Side-chain replacements in a minibinder against isopentenyl-diphosphate Delta-isomerase

The target was isopentenyl-diphosphate Delta-isomerase from Actinomycetes.

Target sequence: MTRFSVVPSSYVYLRRGRAVLLQLRQNTGYMDGCWAAGAAGHVERGETAVDAAIREVREELGLSLAPASLTPVAVMQRTAGTDDPIEQRVDWFFVCDEWEGEPEILEPRKCAELAWFDLDALPDRLPAYEREALGALRAGAGATLLAHGF

Starting binder sequence: GLEEFLKEFLEIYEENRAQDGFTPEGKKPKEAYRKYLKKIAESKNEEEIKKNLEEMIKHFEKLKKKGGIKDEDFQIIMASIENLQKLIEEFLQ

Co-folded model of the target and the binder:
């Protein structure tokens, strides 16, 4: 029997005033047709969660962020209530208030649209766990620990 | 064509790939959703694909009407169905 493990991921919310940049997913097999963080992805071997956040923002939005520009919002342990290994997750959520340039859709096959949403008016088609993370960001309590689906 | 659709569908919607983001109460709807995706993957022709999609839509709309699915989970499923309809349009129409 192998040890219990989790799939680590990083999520980045670019923020402008009270609004965050979200992407509309398509053709990924995961939350397609829903809004999601402006950039996100699995932490890969040899990366920290911050490294993954920077890489994903570069790959998906075309922006190069300094580590110091990423502010932790939350770390979330989550599950979908099944034994499926892919559903056992630890997510790092970051907010970024400062960047150079304009975010671009660099993976248009997988991202249909970028749009800004006020934290008080988030879209209906948003995963529940991201709504919870954005709720923590909205509350402004500093970095917090969250659990979802237990 | 059918062959191109199924190739793209399988790459996007691998049957063993988890679909998370559901609420904790969405476990049964998610299981049903996975079963419909498997039926589509096993379809032999365009007519079967469209019929299985129609059945999937009817199932979840009925479940919504009788309160068997939270709005959040329903929206996730309907958004995924809309993505699949676009894929069908791209390759089968």
């Amino acid at each position: 029997m192998t040890r219990f493990s989790v799939v680590p991921s990083s999520y980045v919310y670019l923020r402008r005033g009270r609004a965050v940049l979200l992407q509309l997913r398509q053709n990924t097999g995961y939350m397609d047709g829903c809004w999601a963080a402006g950039a996100a992805g699995h932490v890969e071997r040899g990366e920290t969660a911050v490294d993954a956040a920077i890489r994903e923002v570069r790959e998906e939005l075309g922006l190069s962020l300094a580590p110091a520009s990423l502010t932790p919002v939350a770390v979330m342990q989550r599950t979908a209530g099944t034994d499926d290994p892919i559903e056992q997750r630890v997510d790092w959520f970051f907010v970024c208030d400062e960047w150079e340039g304009e975010p671009e859709i660099l993976e248009p096959r997988k991202c249909a649209e970028l749009a800004w949403f006020d934290l008080d008016a988030l879209p209906d088609r948003l995963p529940a766990y991201e709504r919870e993370a954005l709720g923590a960001l909205r509350a402004g309590a500093g970095a917090t620990l969250l659990a979802h689906g237990f | 064509g059918l062959e191109e659709f199924l190739k793209e569908f399988l790459e996007i919607y691998e049957e063993n790939r988890a679909q998370d983001g559901f609420t904790p109460e969405g476990k049964k709807p998610k299981e049903a959703y996975r079963k419909y995706l498997k039926k589509i993957a096993e379809s032999k022709n365009e007519e079967e694909i469209k019929k299985n999609l129609e059945e999937m839509i009817k199932h979840f709309e009925k479940l919504k009407k009788k309160g068997g699915i939270k709005d959040e989970d329903f929206q996730i499923i309907m958004a995924s169905i809309e993505n699949l309809q676009k894929l069908i349009e791209e390759f089968l129409q």

Every structure described here, and every gain or loss in binding, was computed rather than measured.

The first step made the replacements I12->K, Q19->K and D20->N in helix 1 of the binder and was predicted to diminish binding greatly. I12 had rested against target N27 and T28, Q19 had grazed target residues 29 to 31, and D20 had formed a hydrogen bond to target Y30 and a salt bridge to target R78. The variant could not be placed reliably, leaving its contacts unknown. The starting design remained the template, the best design so far.

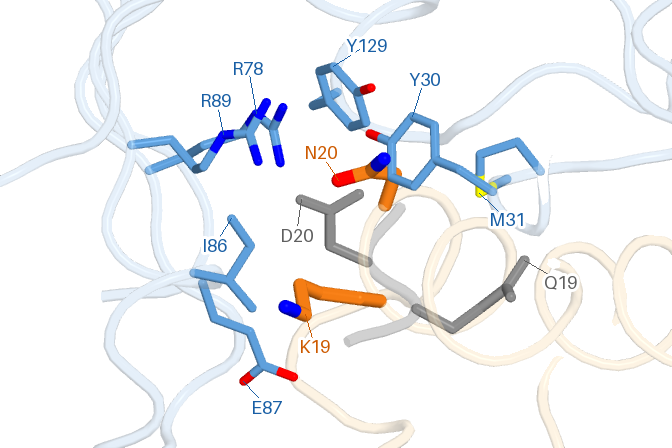
D20->N and Q19->K overlaid on the earlier pose near target Y30 and R78, with old side chains gray, new ones orange and target residues blue. Each close-up shows one of several predicted models, with close polar atoms joined by dashes; the text counts only contacts that most of the models share.

The second step, Q19->K, T23->P and S80->M, was strongly disfavored by the calculation. Binder T23, in a loop, had made no lasting contact, whereas S80 in helix 4 had shared a backbone hydrogen bond with target D32. Methionine may have crowded that close approach, but no dependable complex emerged to show it.

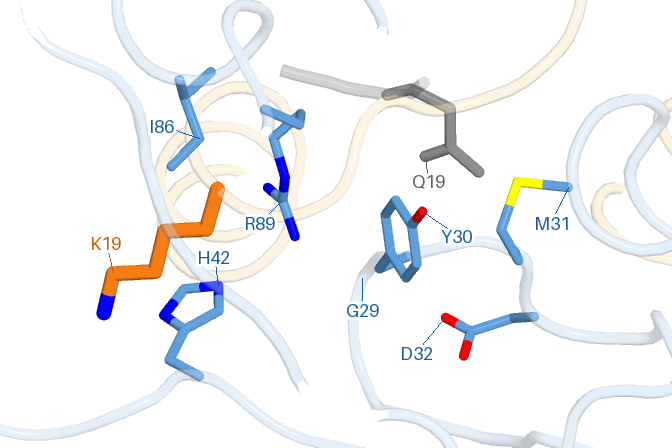
Q19->K overlaid on the earlier pose beside target G29, Y30 and M31.

With only Q19->K and D20->N, the binder was predicted to bind far more weakly. Its position on the target was again uncertain, so the first loss had not required the removal of I12. Adding a positive charge while removing a negative one may have been costly near target R78.

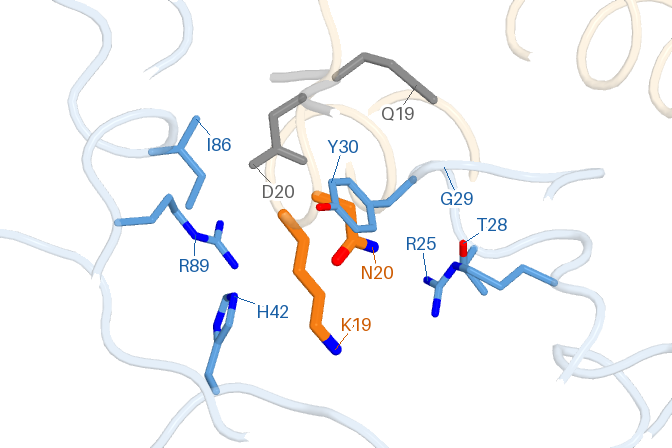
D20->N and Q19->K superimposed on the earlier pose near target Y30, H42 and R89.

Combining F9->Y, T23->P and S80->M was predicted to diminish binding sharply. Of these binder residues, only S80 had held a steady contact, with target D32. This cast suspicion on the methionine, although it was not isolated and the new arrangement was unresolved.

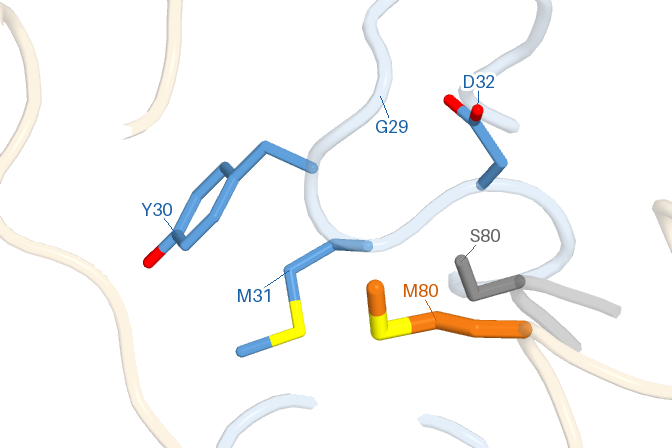
S80->M beside target Y30, M31 and D32.

The calculation heavily disfavored Q75->N with A79->M. Both helix 4 residues had met target R125, Q75 through a hydrogen bond and A79 through packing that extended to target G33. No reliable pose was found, but asparagine may have been too short to reach and methionine too long to fit.

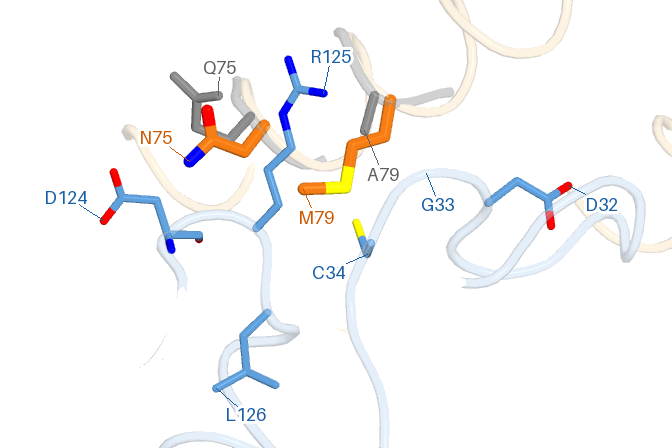
A79->M and Q75->N laid onto the earlier pose near target G33 and R125.

The sixth step, R17->K, A18->E and P24->A, gave much weaker predicted binding. Binder A18 had lain against target I86, while R17 had no steady partner and P24 only brushed target G149. A carboxylate would suit the nonpolar I86 poorly, though the modelled complex was too uncertain to confirm this.

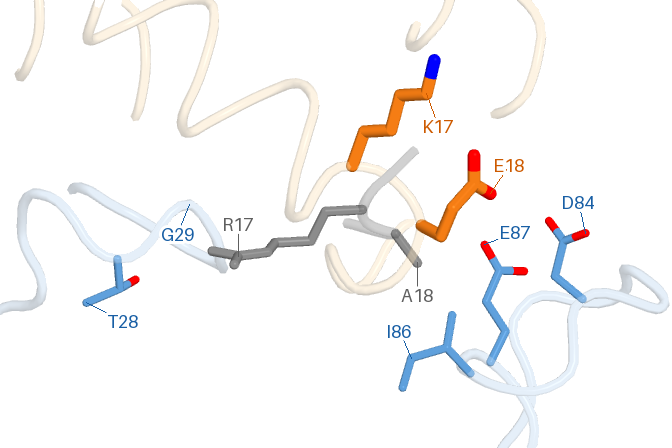
A18->E and R17->K near target D84, I86 and E87.

A variant carrying Q19->L, K27->H and E90->V was strongly disfavored. Binder Q19 and K27 had made only glancing contacts, but E90 in helix 4 had formed a salt bridge with target R109. Valine cannot supply that charge, which may partly explain why the variant found no settled position.

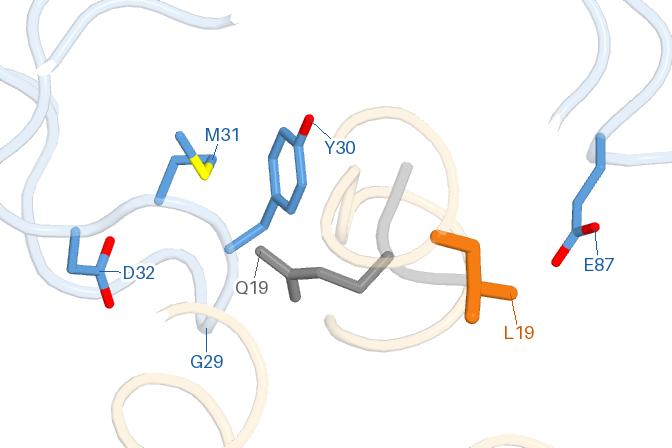
Q19->L beside target G29, Y30 and M31.

The replacements D20->S, E72->W and F91->Y were predicted to weaken binding greatly. Binder E72 and F91 had just reached target R131 and R109, respectively, and serine could not preserve the salt bridge from D20 to target R78. Two acids near target arginines were thus removed together, but without a credible complex the cause stayed open.

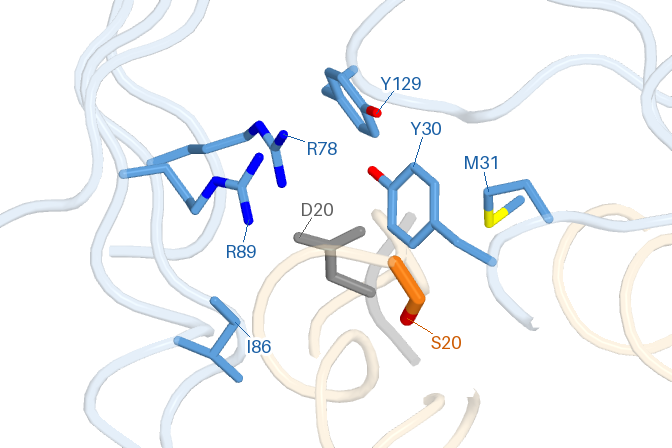
D20->S overlaid on the earlier pose near target Y30, R78 and R89.

The ninth step paired A79->F with N83->T, and computed binding fell steeply. In helix 4, N83 had hydrogen-bonded to target N27, including its backbone, and leaned on target D32. The new contacts could not be established, but threonine plausibly lacked that reach, while phenylalanine may have overfilled the space beside target G33.

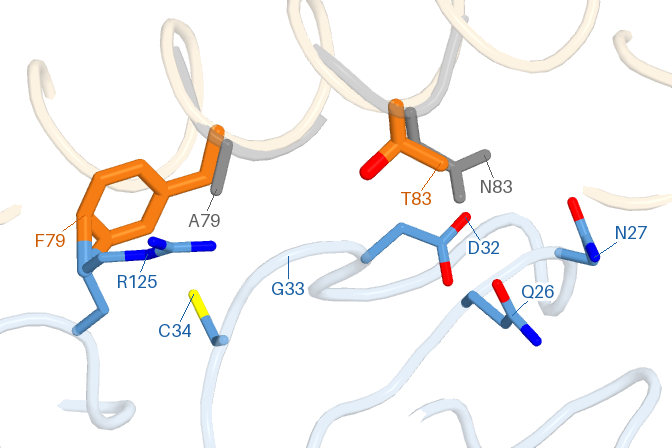
A79->F and N83->T among target N27, D32, G33 and R125.

Together, D20->A, A79->K and N83->H were heavily disfavored. Alanine removed the polar group that had engaged target Y30 and R78, and lysine introduced a positive charge where A79 had touched target R125. Either might have contributed to the lack of a well-defined complex.

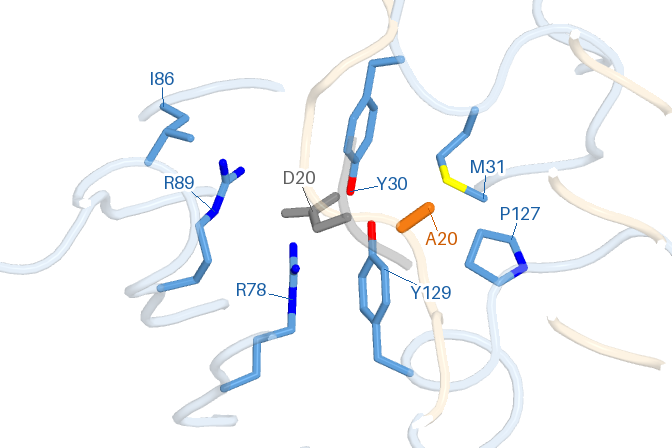
D20->A laid onto the earlier pose near target Y30, R78 and Y129.

The binder bearing I12->D, T23->E and A79->H was predicted to bind much more weakly. An acid replaced the nonpolar side chain against target N27 and T28, and a ring replaced the methyl group against target G33 and R125. Both patches may have packed less well, although no trustworthy placement was obtained.

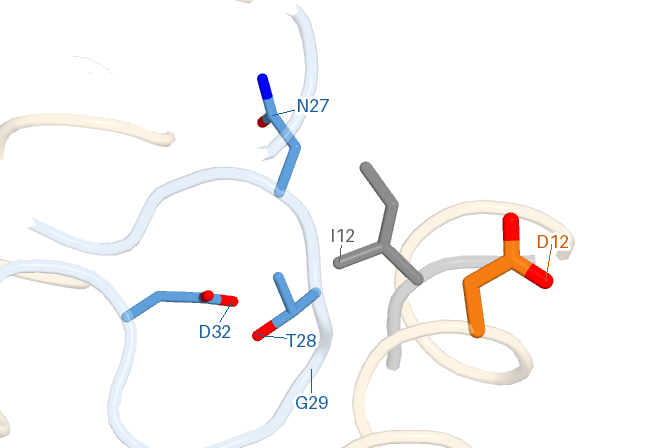
I12->D superimposed on the earlier pose beside target N27, T28 and D32.

In the twelfth step, I12->K, R17->V and D20->N were strongly disfavored by the calculation. As in the first step, the binder gave up both the isoleucine facing target T28 and the acid facing target R78, and its placement was unresolved. The starting design was still the template.

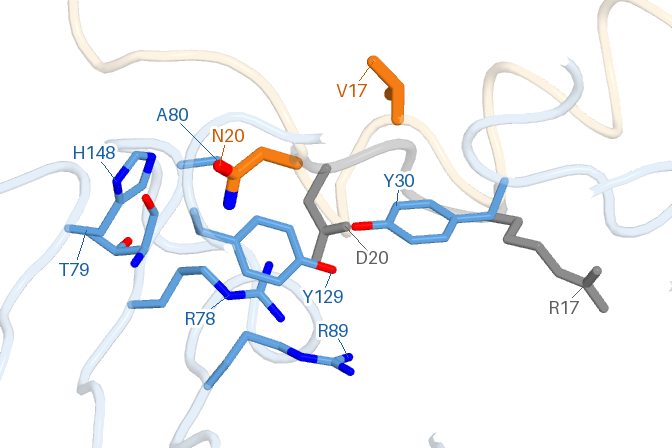
D20->N and R17->V near target Y30, R78 and R89.

The combination of D20->N, P24->V and N83->Y was predicted to boost binding greatly. The binder shifted on the target. Its N20 gave up the aspartate's contacts with target Y30 and R78 and made a backbone hydrogen bond to target R89, while V24 grazed target A80 in place of G149. Binder Y83 kept the hydrogen bonds to target N27 and the packing against D32, and its larger ring also reached target Q26.

Elsewhere, binder F9 settled against target G29, and binder Y13 and F22 against target Y30. The binder lost the E8 salt bridge to target R109, the I12 contact with target N27 and the G21 backbone bond to target A128. Broader aromatic packing along this target loop may have outweighed those losses, but no single replacement could be credited. D20->N, present in three disfavored variants, was evidently acceptable in this setting. All three replacements were carried into the new template.

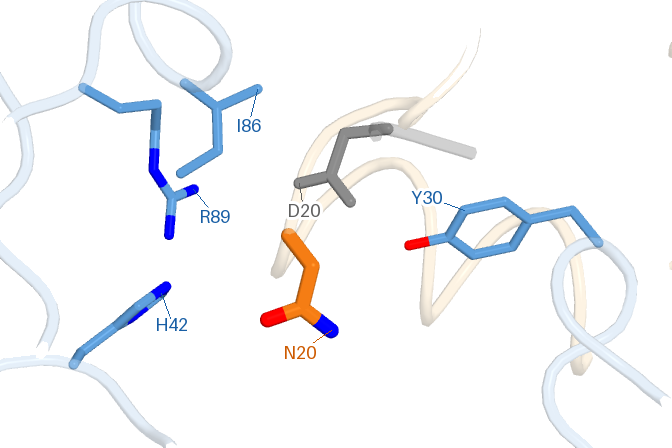
D20->N near target Y30, H42 and R89, with the old binder laid onto the new pose.

On this template, Y13->F, F22->H and K30->G were predicted to diminish binding severely. Binder Y13 and F22 had both pressed against target Y30, and K30 had touched target T82 and formed a salt bridge with target E87. The variant had no reliable pose. Histidine may have weakened the aromatic cluster, while glycine removed the charge and possibly loosened helix 2.

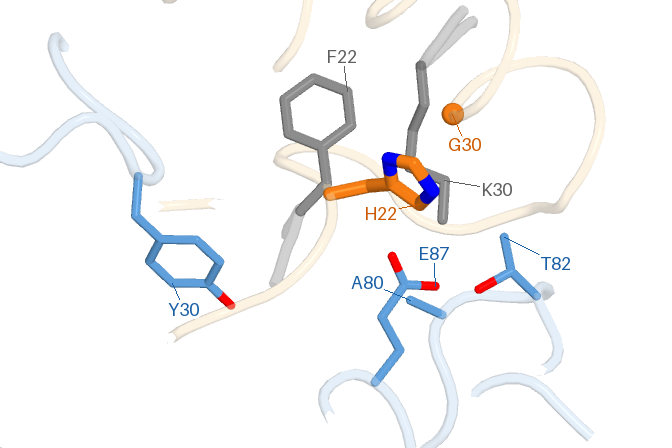
F22->H and K30->G near target Y30, T82 and E87.

The pair F9->L and A79->V was strongly disfavored, leaving the template unchanged. Binder F9 had covered target G29, and A79 had rested on target R125. Leucine lacks a flat ring to lay over a glycine, and branched valine suits a helix less well than alanine, but the complex was too uncertain to test either explanation.

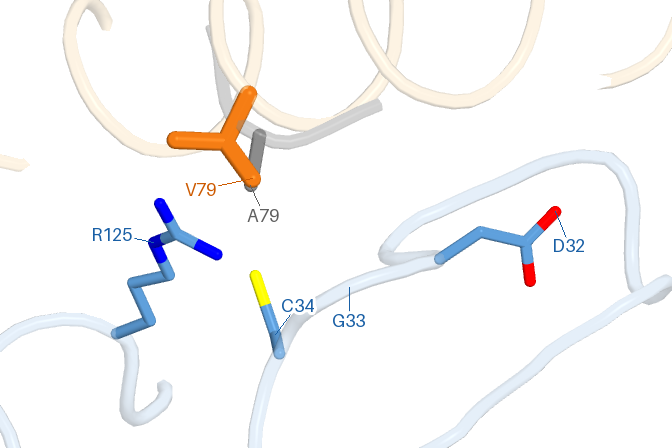
A79->V beside target G33, C34 and R125.

With F9->Y and T23->P, the binder was predicted to bind more tightly, and both replacements were kept. Y9 still covered target G29 and now also packed against and hydrogen-bonded to target D32, as its added hydroxyl would allow. P23 retained the threonine's packing against target M31 and Y129, though not P127, and may have stiffened the binder loop.

Binder N16 and Q75 gained hydrogen bonds to target Y30 and R125, respectively, and S80 gained packing against target M31, while binder F22 and E25 lost hydrogen bonds to target E87 and H148. The same pair had been disfavored in the fourth step, so either S80->M or the different template presumably accounted for the contrast.

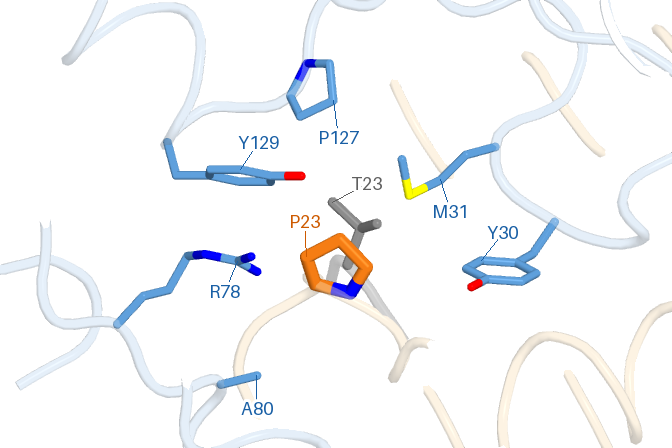
T23->P near target M31, P127 and Y129.

This variant was the best overall and was predicted to bind far more tightly than the starting design. It carried F9->Y, D20->N, T23->P, P24->V and N83->Y.

Final binder sequence: GLEEFLKEYLEIYEENRAQNGFPVEGKKPKEAYRKYLKKIAESKNEEEIKKNLEEMIKHFEKLKKKGGIKDEDFQIIMASIEYLQKLIEEFLQ

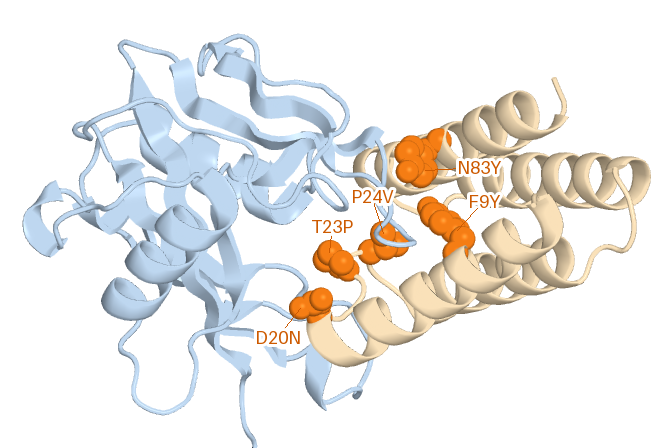
The whole final complex, with the target pale blue, the binder pale orange and side chains that differ from the start as orange spheres.

The predictions favored a binder that surrounded the target loop from Q26 to D32 with aromatic side chains: tyrosines able to pack and hydrogen-bond at positions 9 and 83, and Y13, F22 and Y33 against target Y30. The favored design also placed a neutral, polar N20 by target H42 and R89, and nonpolar P23 and I76 against target M31. Binder K30, E72 and E82 supplied charges complementary to target E87, R131 and R125, respectively.

The calculations also favored keeping a nonpolar isoleucine at binder position 12, glutamine at 19, and small residues at 79 and 80, where helix 4 approached the target closely. Charge at 12, lysine or leucine at 19, and added bulk at 79 or 80 appeared only in disfavored variants and seemed best avoided. Because every step combined replacements, these preferences remained inferences from groups of changes.